The target is a Rep family protein from Lactobacillales, or possibly one domain of it: MQNNKQNRHRIWIFIVYPDSAPQNWEDIITDIGAEWGHSPLHDKDENPYGGAKKPHYHCLIKFNSLKSYRQMLSLTGKLHAPNPKPFESVVGKVR

The starting design is a minibinder of 85 residues: SREKIREIIEIMEMKDPGSERLKRELLRIMFEYIDDEITTEQLERLIARIEALIAAARAAGIPEKDIRLAERILRVAREELRARQ

The two are predicted to dock like this:
């Protein structure tokens, strides 16, 4: 459960599984109009214990305005994707 | 810009365990650099940070493929600084 204060960010990361996403998932993101990109498809990773993960893309989107976690859940929901996280959480930035 | 987004994704793809510090420091630099409102002074400081990071990575024996990514970012940043003069 989010706390009572919304953290807002311009740059978000998320994973897309093409096996679960709508066929037009790239168009869904592109139609937002924000700058974005994705990795090459990751389909060869095996965990040390043999659990192959589904093929996936790592995605990053940069907005011109601050977006809340809830706004991002609307996007990842349309993509049938796991919950997103802010890019700042990966870099450990302090204001 | 879209090019800076691609560079961030490439940094996130760095997998060598010996490159973990380089990866994190480059991500911190790119978080600042992706901001379209970065000043010339801020860009100069980022360039100096990248130069120091490359020197440290070479001294630590970091794989050349990972150092080359940092060098590409440095070249792009230097070109942008030159264009602002």
């Amino acid at each position: 459960m989010q706390n009572n204060k919304q953290n807002r960010h311009r740059i978000w990361i998320f994973i897309v599984y093409p096996d679960s996403a709508p066929q037009n998932w790239e168009d869904i993101i592109t139609d937002i109009g924000a700058e974005w990109g994705h990795s090459p498809l990751h389909d060869k990773d095996e965990n040390p214990y043999g659990g192959a993960k589904k093929p996936h893309y790592h995605c990053l989107i940069k907005f011109n305005s601050l977006k809340s976690y809830r706004q991002m859940l609307s996007l990842t929901g349309k993509l049938h994707a796991p919950n997103p996280k802010p890019f700042e959480s990966v870099v450990g930035k302090v204001r | 810009s879209r090019e800076k987004i691609r560079e961030i994704i490439e940094i996130m793809e760095m997998k060598d365990p010996g490159s973990e510090r380089l990866k994190r420091e480059l991500l911190r630099i790119m978080f600042e650099y992706i901001d379209d409102e970065i000043t010339t002074e801020q860009l100069e400081r980022l360039i100096a940070r990248i130069e120091a990071l490359i020197a440290a990575a070479r001294a630590a024996g970091i794989p050349e493929k990972d150092i080359r990514l940092a060098e590409r970012i440095l070249r792009v940043a230097r070109e942008e600084l030159r264009a602002r003069q």

The site centers on the target's strands, which contribute Ile11, Ile13, Glu35 through His38, Leu60 and Lys62. Loops add Ser39 and His42, and a helical stretch supplies Phe87 and Val91. From the binder's first helix, Ile5, Ile8, Ile9 and Met12 lie against the strands, while Glu13 hydrogen bonds to the target's His42. From its second helix, Leu27, Arg28 and Phe31 gather around the target's Val91, and Ile34 meets Ile11 and Lys62. The binder's Asp36 forms a salt bridge with that same lysine.

All structures and binding outcomes here come from computation, not measurement. Each candidate is built on the best design so far, the incumbent, and compared with it. Replacements are always in the binder.

Glutamate in place of Arg24, in the second helix, gives a large predicted gain. The arginine only grazes the target's Val91, and the glutamate has no lasting contact, so contacts do not explain the result. Reversing the charge may suit a region near the target's Lys93, but that is conjecture. This candidate becomes the incumbent.

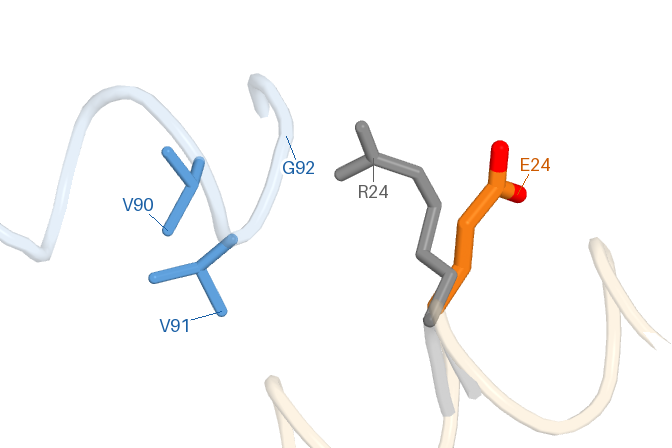
Glutamate in place of Arg24 near the target's Val90, Val91 and Gly92, with the old side chain gray, the new one orange and target residues blue. Dashes in these pictures mark polar contacts in a single prediction; only those that persist from model to model count as bonds in the text.

Phenylalanine in place of Leu27, with methionine in place of Phe31, comes out far behind in the prediction. Leu27 rests on the target's Phe87, and the larger ring also reaches Val90 and Val91. Met31 keeps the old partners, Phe87, Glu88 and Val91. Touching more of the target need not mean fitting it better, though neither replacement can be blamed alone.

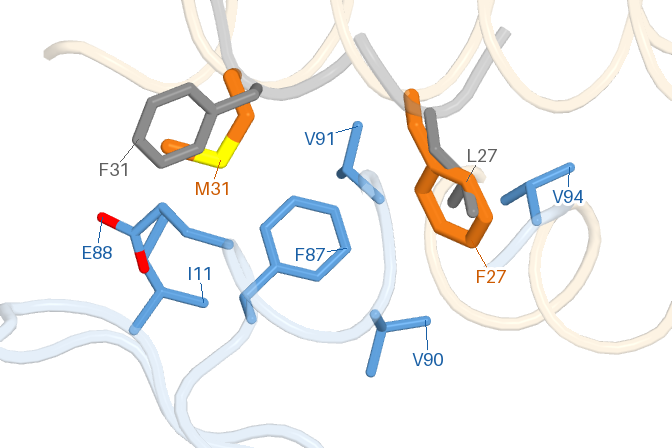
Phenylalanine in place of Leu27 and methionine in place of Phe31, with the target's Phe87, Glu88, Val90 and Val91.

Phenylalanine in place of Met14 brings a large predicted loss. This loop methionine has no steady contact with the target, yet the variant cannot be placed with confidence. The contacts offer no reason; perhaps the rigid ring disturbs the binder's own structure.

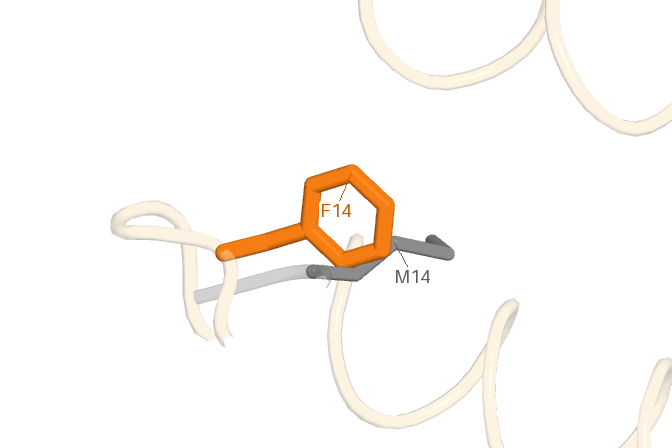
Phenylalanine in place of Met14, overlaid on the earlier pose, with no target residue close enough to draw.

Aspartate in place of Glu13 leaves the prediction about level. Both acids lie against the target's His42 and hydrogen bond to it, so a carboxylate one carbon shorter apparently does the same job. The incumbent stays, with glutamate.

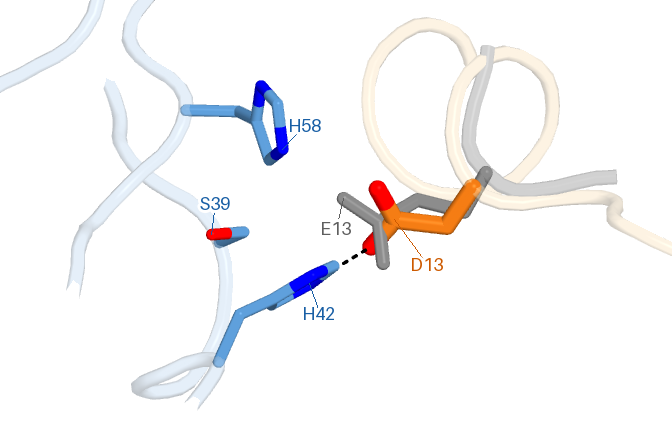
Aspartate in place of Glu13, with the target's Ser39, His42 and His58.

With aspartate in place of Ile8 and methionine in place of Phe31, the predicted loss is large. Ile8 sits against the target's Leu60 and Phe87, Phe31 covers Phe87, Glu88 and Val91, and the variant has no reliable pose. Burying a charge among hydrophobic groups is generally costly, but Met31 could also be responsible.

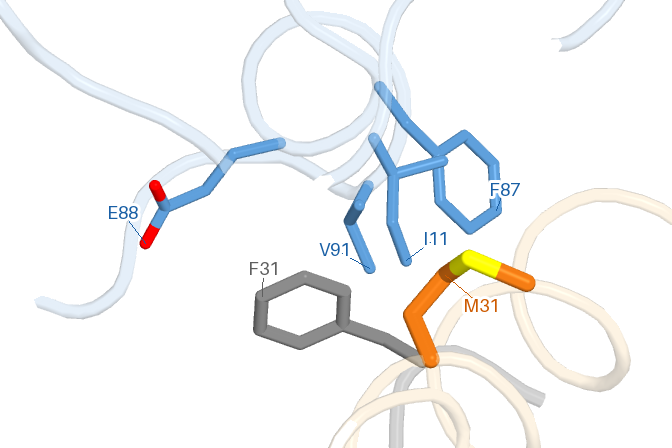
Methionine in place of Phe31, overlaid on the earlier pose, with the target's Ile11, Phe87, Glu88 and Val91.

Tyrosine in place of Ile5 comes out behind in the prediction. It keeps the isoleucine's contacts with the target's Glu35, Trp36 and Leu60, adds a hydrogen bond to Glu35 and reaches Lys62. Contacts shift along the first helix too, and the binder's Ile34 and Asp36 both lose Lys62. The ring seems to win its new interactions at the expense of existing ones, including the salt bridge.

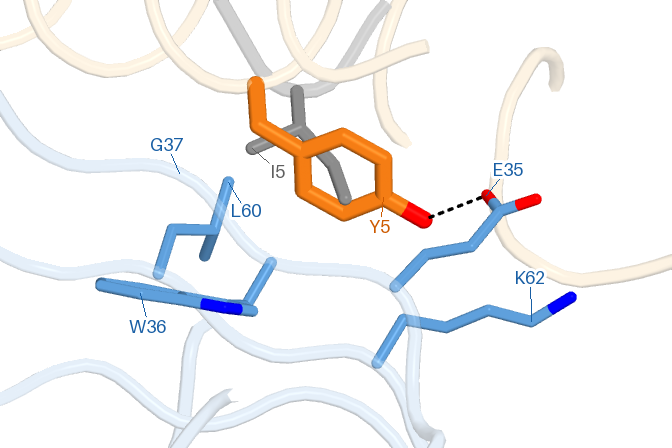
Tyrosine in place of Ile5, with the target's Glu35, Trp36, Gly37, Leu60 and Lys62.

Asparagine in place of Glu13 produces a large predicted loss. The amide still touches the target's His42, but its hydrogen bond goes to His58 instead. Since the similarly sized aspartate is tolerated, the likely cause is the missing charge or the missing bond to His42.

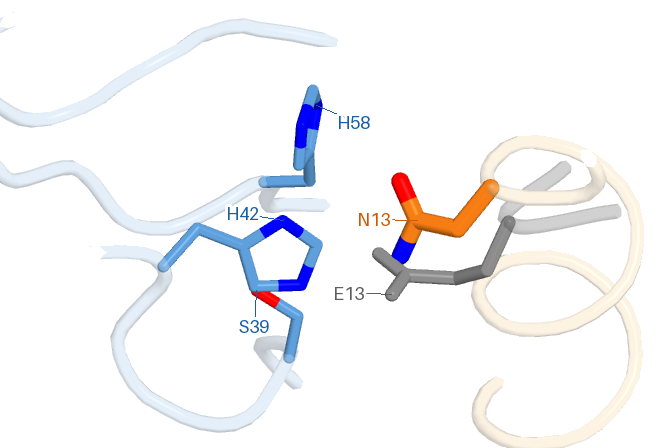
Asparagine in place of Glu13, with the target's Ser39, His42 and His58.

Glutamate in place of Ser1 falls far behind in the prediction. The serine, at the binder's amino terminus, hydrogen bonds to the target's Glu35, whereas the variant finds no dependable binding position. Repulsion between neighboring carboxylates is a plausible cause.

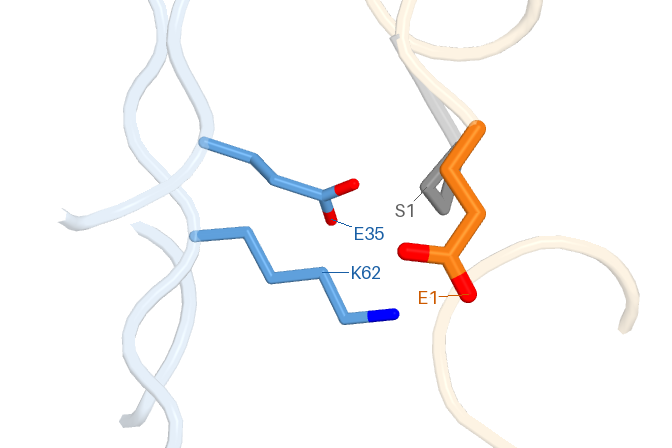
Glutamate in place of Ser1, with the target's Glu35 and Lys62.

For histidine in place of Ile5, the prediction shows a large loss. The isoleucine's seat on the target's Glu35, Trp36 and Leu60 gives way to an uncertain pose. Taken with tyrosine, this suggests that a flat ring bearing polar atoms suits the spot less well than a branched hydrocarbon.

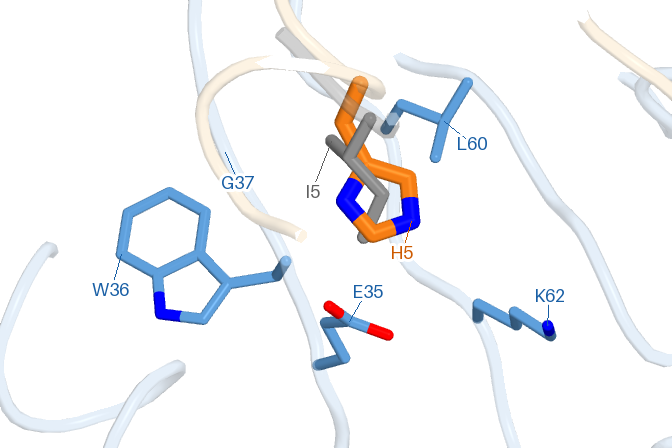
Histidine in place of Ile5, with the target's Glu35, Trp36, Gly37, Leu60 and Lys62.

Serine in place of Ile8 comes out far behind in the prediction. Isoleucine spans the target's Leu60 and Phe87, while the small, polar serine holds no steady contact, and the binder sits differently. Hydrophobic bulk here probably helps fix the binder's orientation.

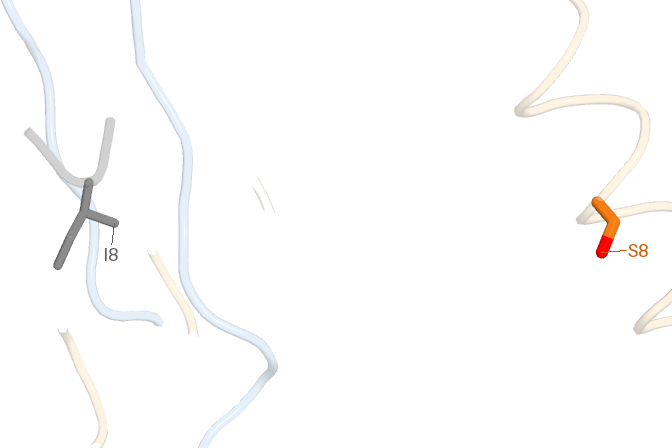
Serine in place of Ile8, with the old binder overlaid on the new pose and no target residue close enough to draw.

Methionine in place of Ile5, together with aspartate in place of Ile34, gives a large predicted loss. One isoleucine meets the target's Glu35, Trp36 and Leu60, and the other Ile11 and Lys62. Without them, the arrangement of the complex is uncertain. Either the flexible methionine or the new charge beside Ile11 could be the problem.

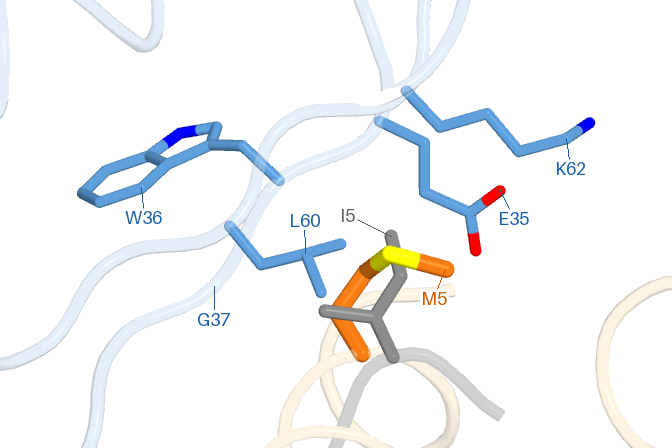
Methionine in place of Ile5, with the target's Glu35, Trp36, Gly37, Leu60 and Lys62.

Alanine in place of Ile9 and valine in place of Ile34 leave the candidate far behind in the prediction. Ile9 covers the target's Gly37, His38, Ser39 and Leu60, and Ile34 adjoins Ile11 and Lys62. The variant yields no trustworthy pose. Both replacements shrink a side chain and may leave gaps, but their effects cannot be separated.

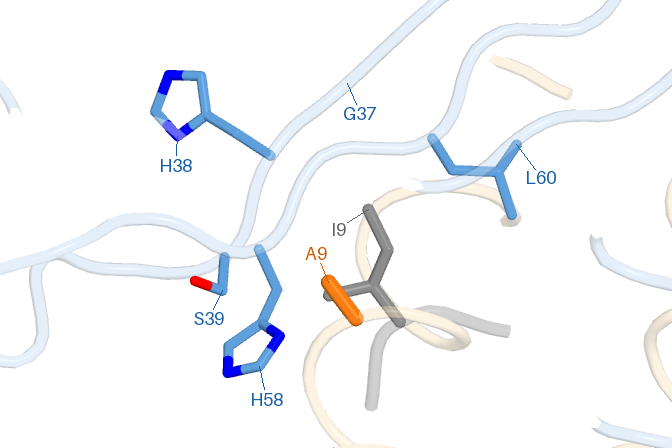
Alanine in place of Ile9, with the target's Gly37, His38, Ser39, His58 and Leu60.

Valine in place of Arg28 makes no appreciable predicted difference. The arginine leans on the target's Val91, and valine does likewise while also reaching Val94. Nonpolar contact appears to suffice here, with no need for the positive charge. The incumbent keeps its arginine.

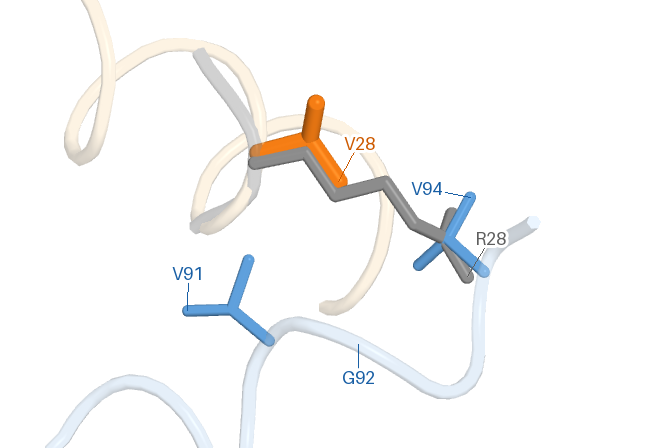
Valine in place of Arg28, with the target's Val91, Gly92 and Val94.

Tyrosine in place of Ser1, with arginine in place of Glu13, results in a large predicted loss. The original residues hydrogen bond to the target's Glu35 and His42 respectively, and the variant cannot be positioned reliably. Reversing the charge beside His42 may well be unfavorable, although the bulky tyrosine is an equally open suspect.

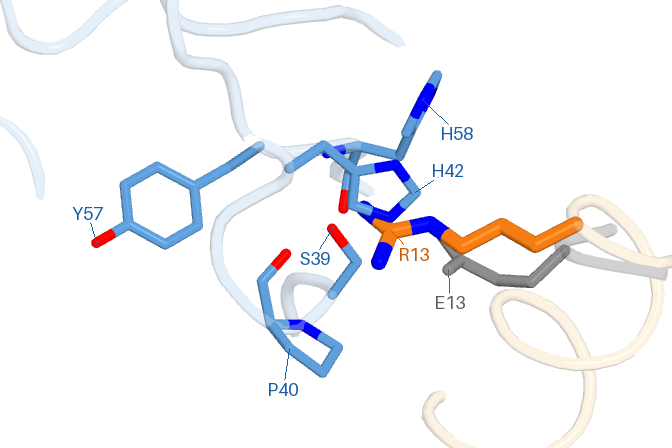
Arginine in place of Glu13, overlaid on the earlier pose, with the target's Ser39, Pro40, His42, Tyr57 and His58.

Methionine in place of Arg6, with alanine in place of Phe31, comes out ahead in the prediction. Arg6 has no steady partner, whereas methionine settles against the target's Gly37, where the lack of a side chain leaves backbone accessible. Alanine gives up the ring's contact with the target's Glu88 and only brushes Phe87 and Val91. The gain could reflect the added contact, relief of crowding, or both. This candidate becomes the incumbent, retaining Glu24.

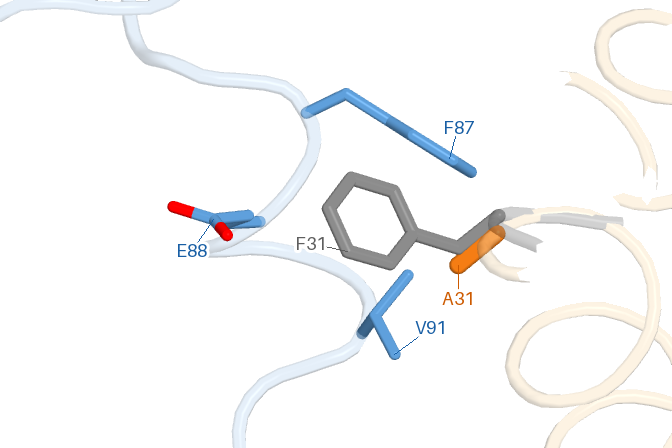
Alanine in place of Phe31, with the target's Phe87, Glu88 and Val91.

Tyrosine in place of both Arg2 and Arg28 brings a large predicted loss. Arg2 hydrogen bonds to the backbone of the target's Trp36, Arg28 rests on Val91, and the variant has no well-defined pose. Losing that bond or fitting a ring beside Val91 might each be costly, and the pair does not tell us which.

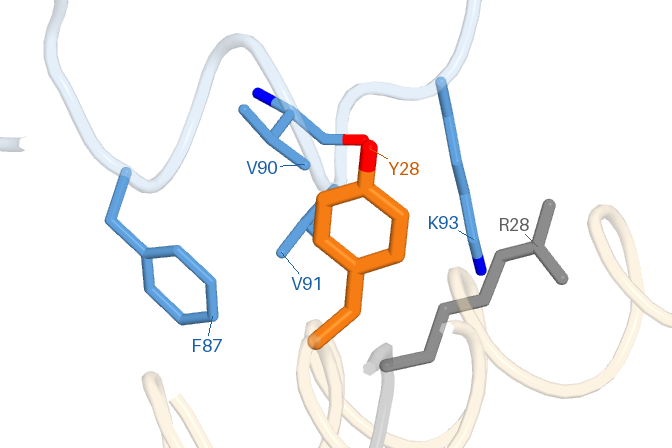
Tyrosine in place of Arg28, overlaid on the earlier pose, with the target's Phe87, Val90, Val91 and Lys93.

Aspartate in place of Glu13, now alongside Met6 and Ala31, gives a predicted gain. Both acids hydrogen bond to the target's His42, so the contacts do not show why a previously neutral replacement helps. The shorter side chain may fit better in the altered binder. This candidate becomes the incumbent.

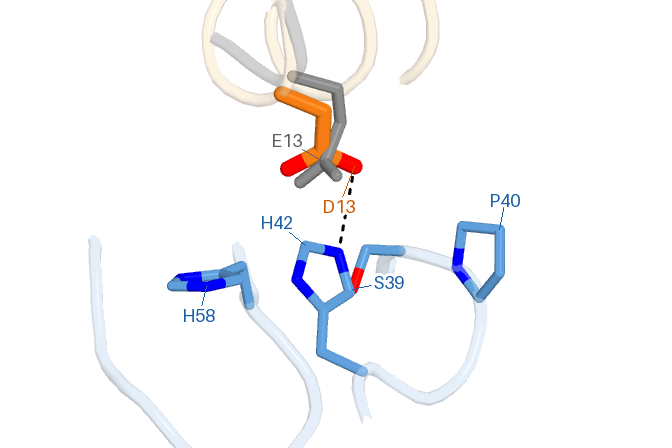
Aspartate in place of Glu13, with the target's Ser39, Pro40, His42 and His58.

Isoleucine in place of Asp13 comes out far behind in the prediction. A hydrocarbon side chain cannot make the aspartate's hydrogen bond to the target's His42, and the pose becomes uncertain. As with asparagine, the result points to a need for an acid here.

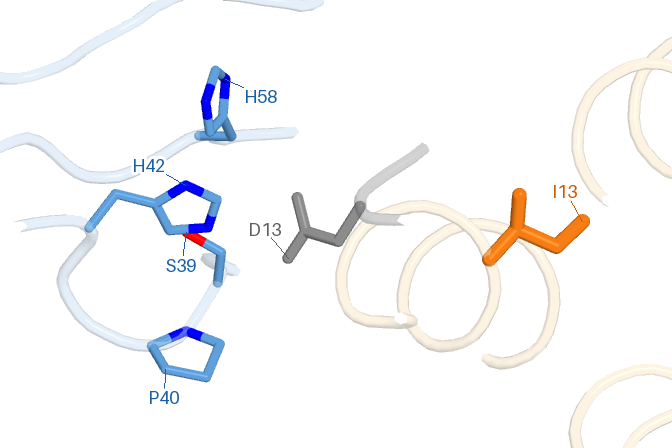
Isoleucine in place of Asp13, overlaid on the earlier pose, with the target's Ser39, Pro40, His42 and His58.

The best design overall carries Met6, Asp13, Glu24 and Ala31. It comes out far ahead of the start in the prediction, with a confidently modelled interface.

Its sequence is: SREKIMEIIEIMDMKDPGSERLKEELLRIMAEYIDDEITTEQLERLIARIEALIAAARAAGIPEKDIRLAERILRVAREELRARQ

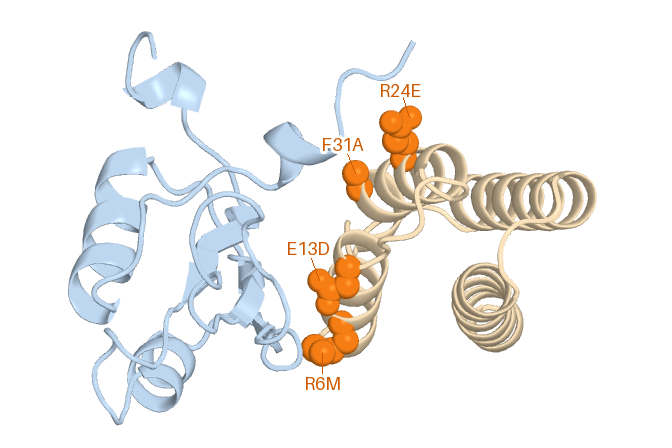
The whole final complex, with the target pale blue, the binder pale orange and the side chains that differ from the start as orange spheres.

For this target, the predictions favor branched hydrophobic side chains around its Leu60. Replacements made singly support the binder's Ile5 and Ile8, while the evidence for Ile9, and for Ile34 beside the target's Ile11, comes only from pairs. The binder's Met12 and Leu27 complete the cover of the target's Phe87. Methionine at binder position 6 and alanine at 31 are favored together, and arginine and valine serve about equally at 28.

Around this core, the predictions favor an acid at binder position 13 to meet the target's His42, preferably aspartate once Met6 and Ala31 are present, and glutamate over arginine at 24. The best design also keeps hydrogen bonds from its Ser1 and Arg2 to the target's Glu35 and Trp36, and the salt bridge from its Asp36 to Lys62. In the binder, they argue against glutamate at position 1, polar rings at 5, a small polar residue at 8, asparagine or isoleucine at 13, and phenylalanine at 14.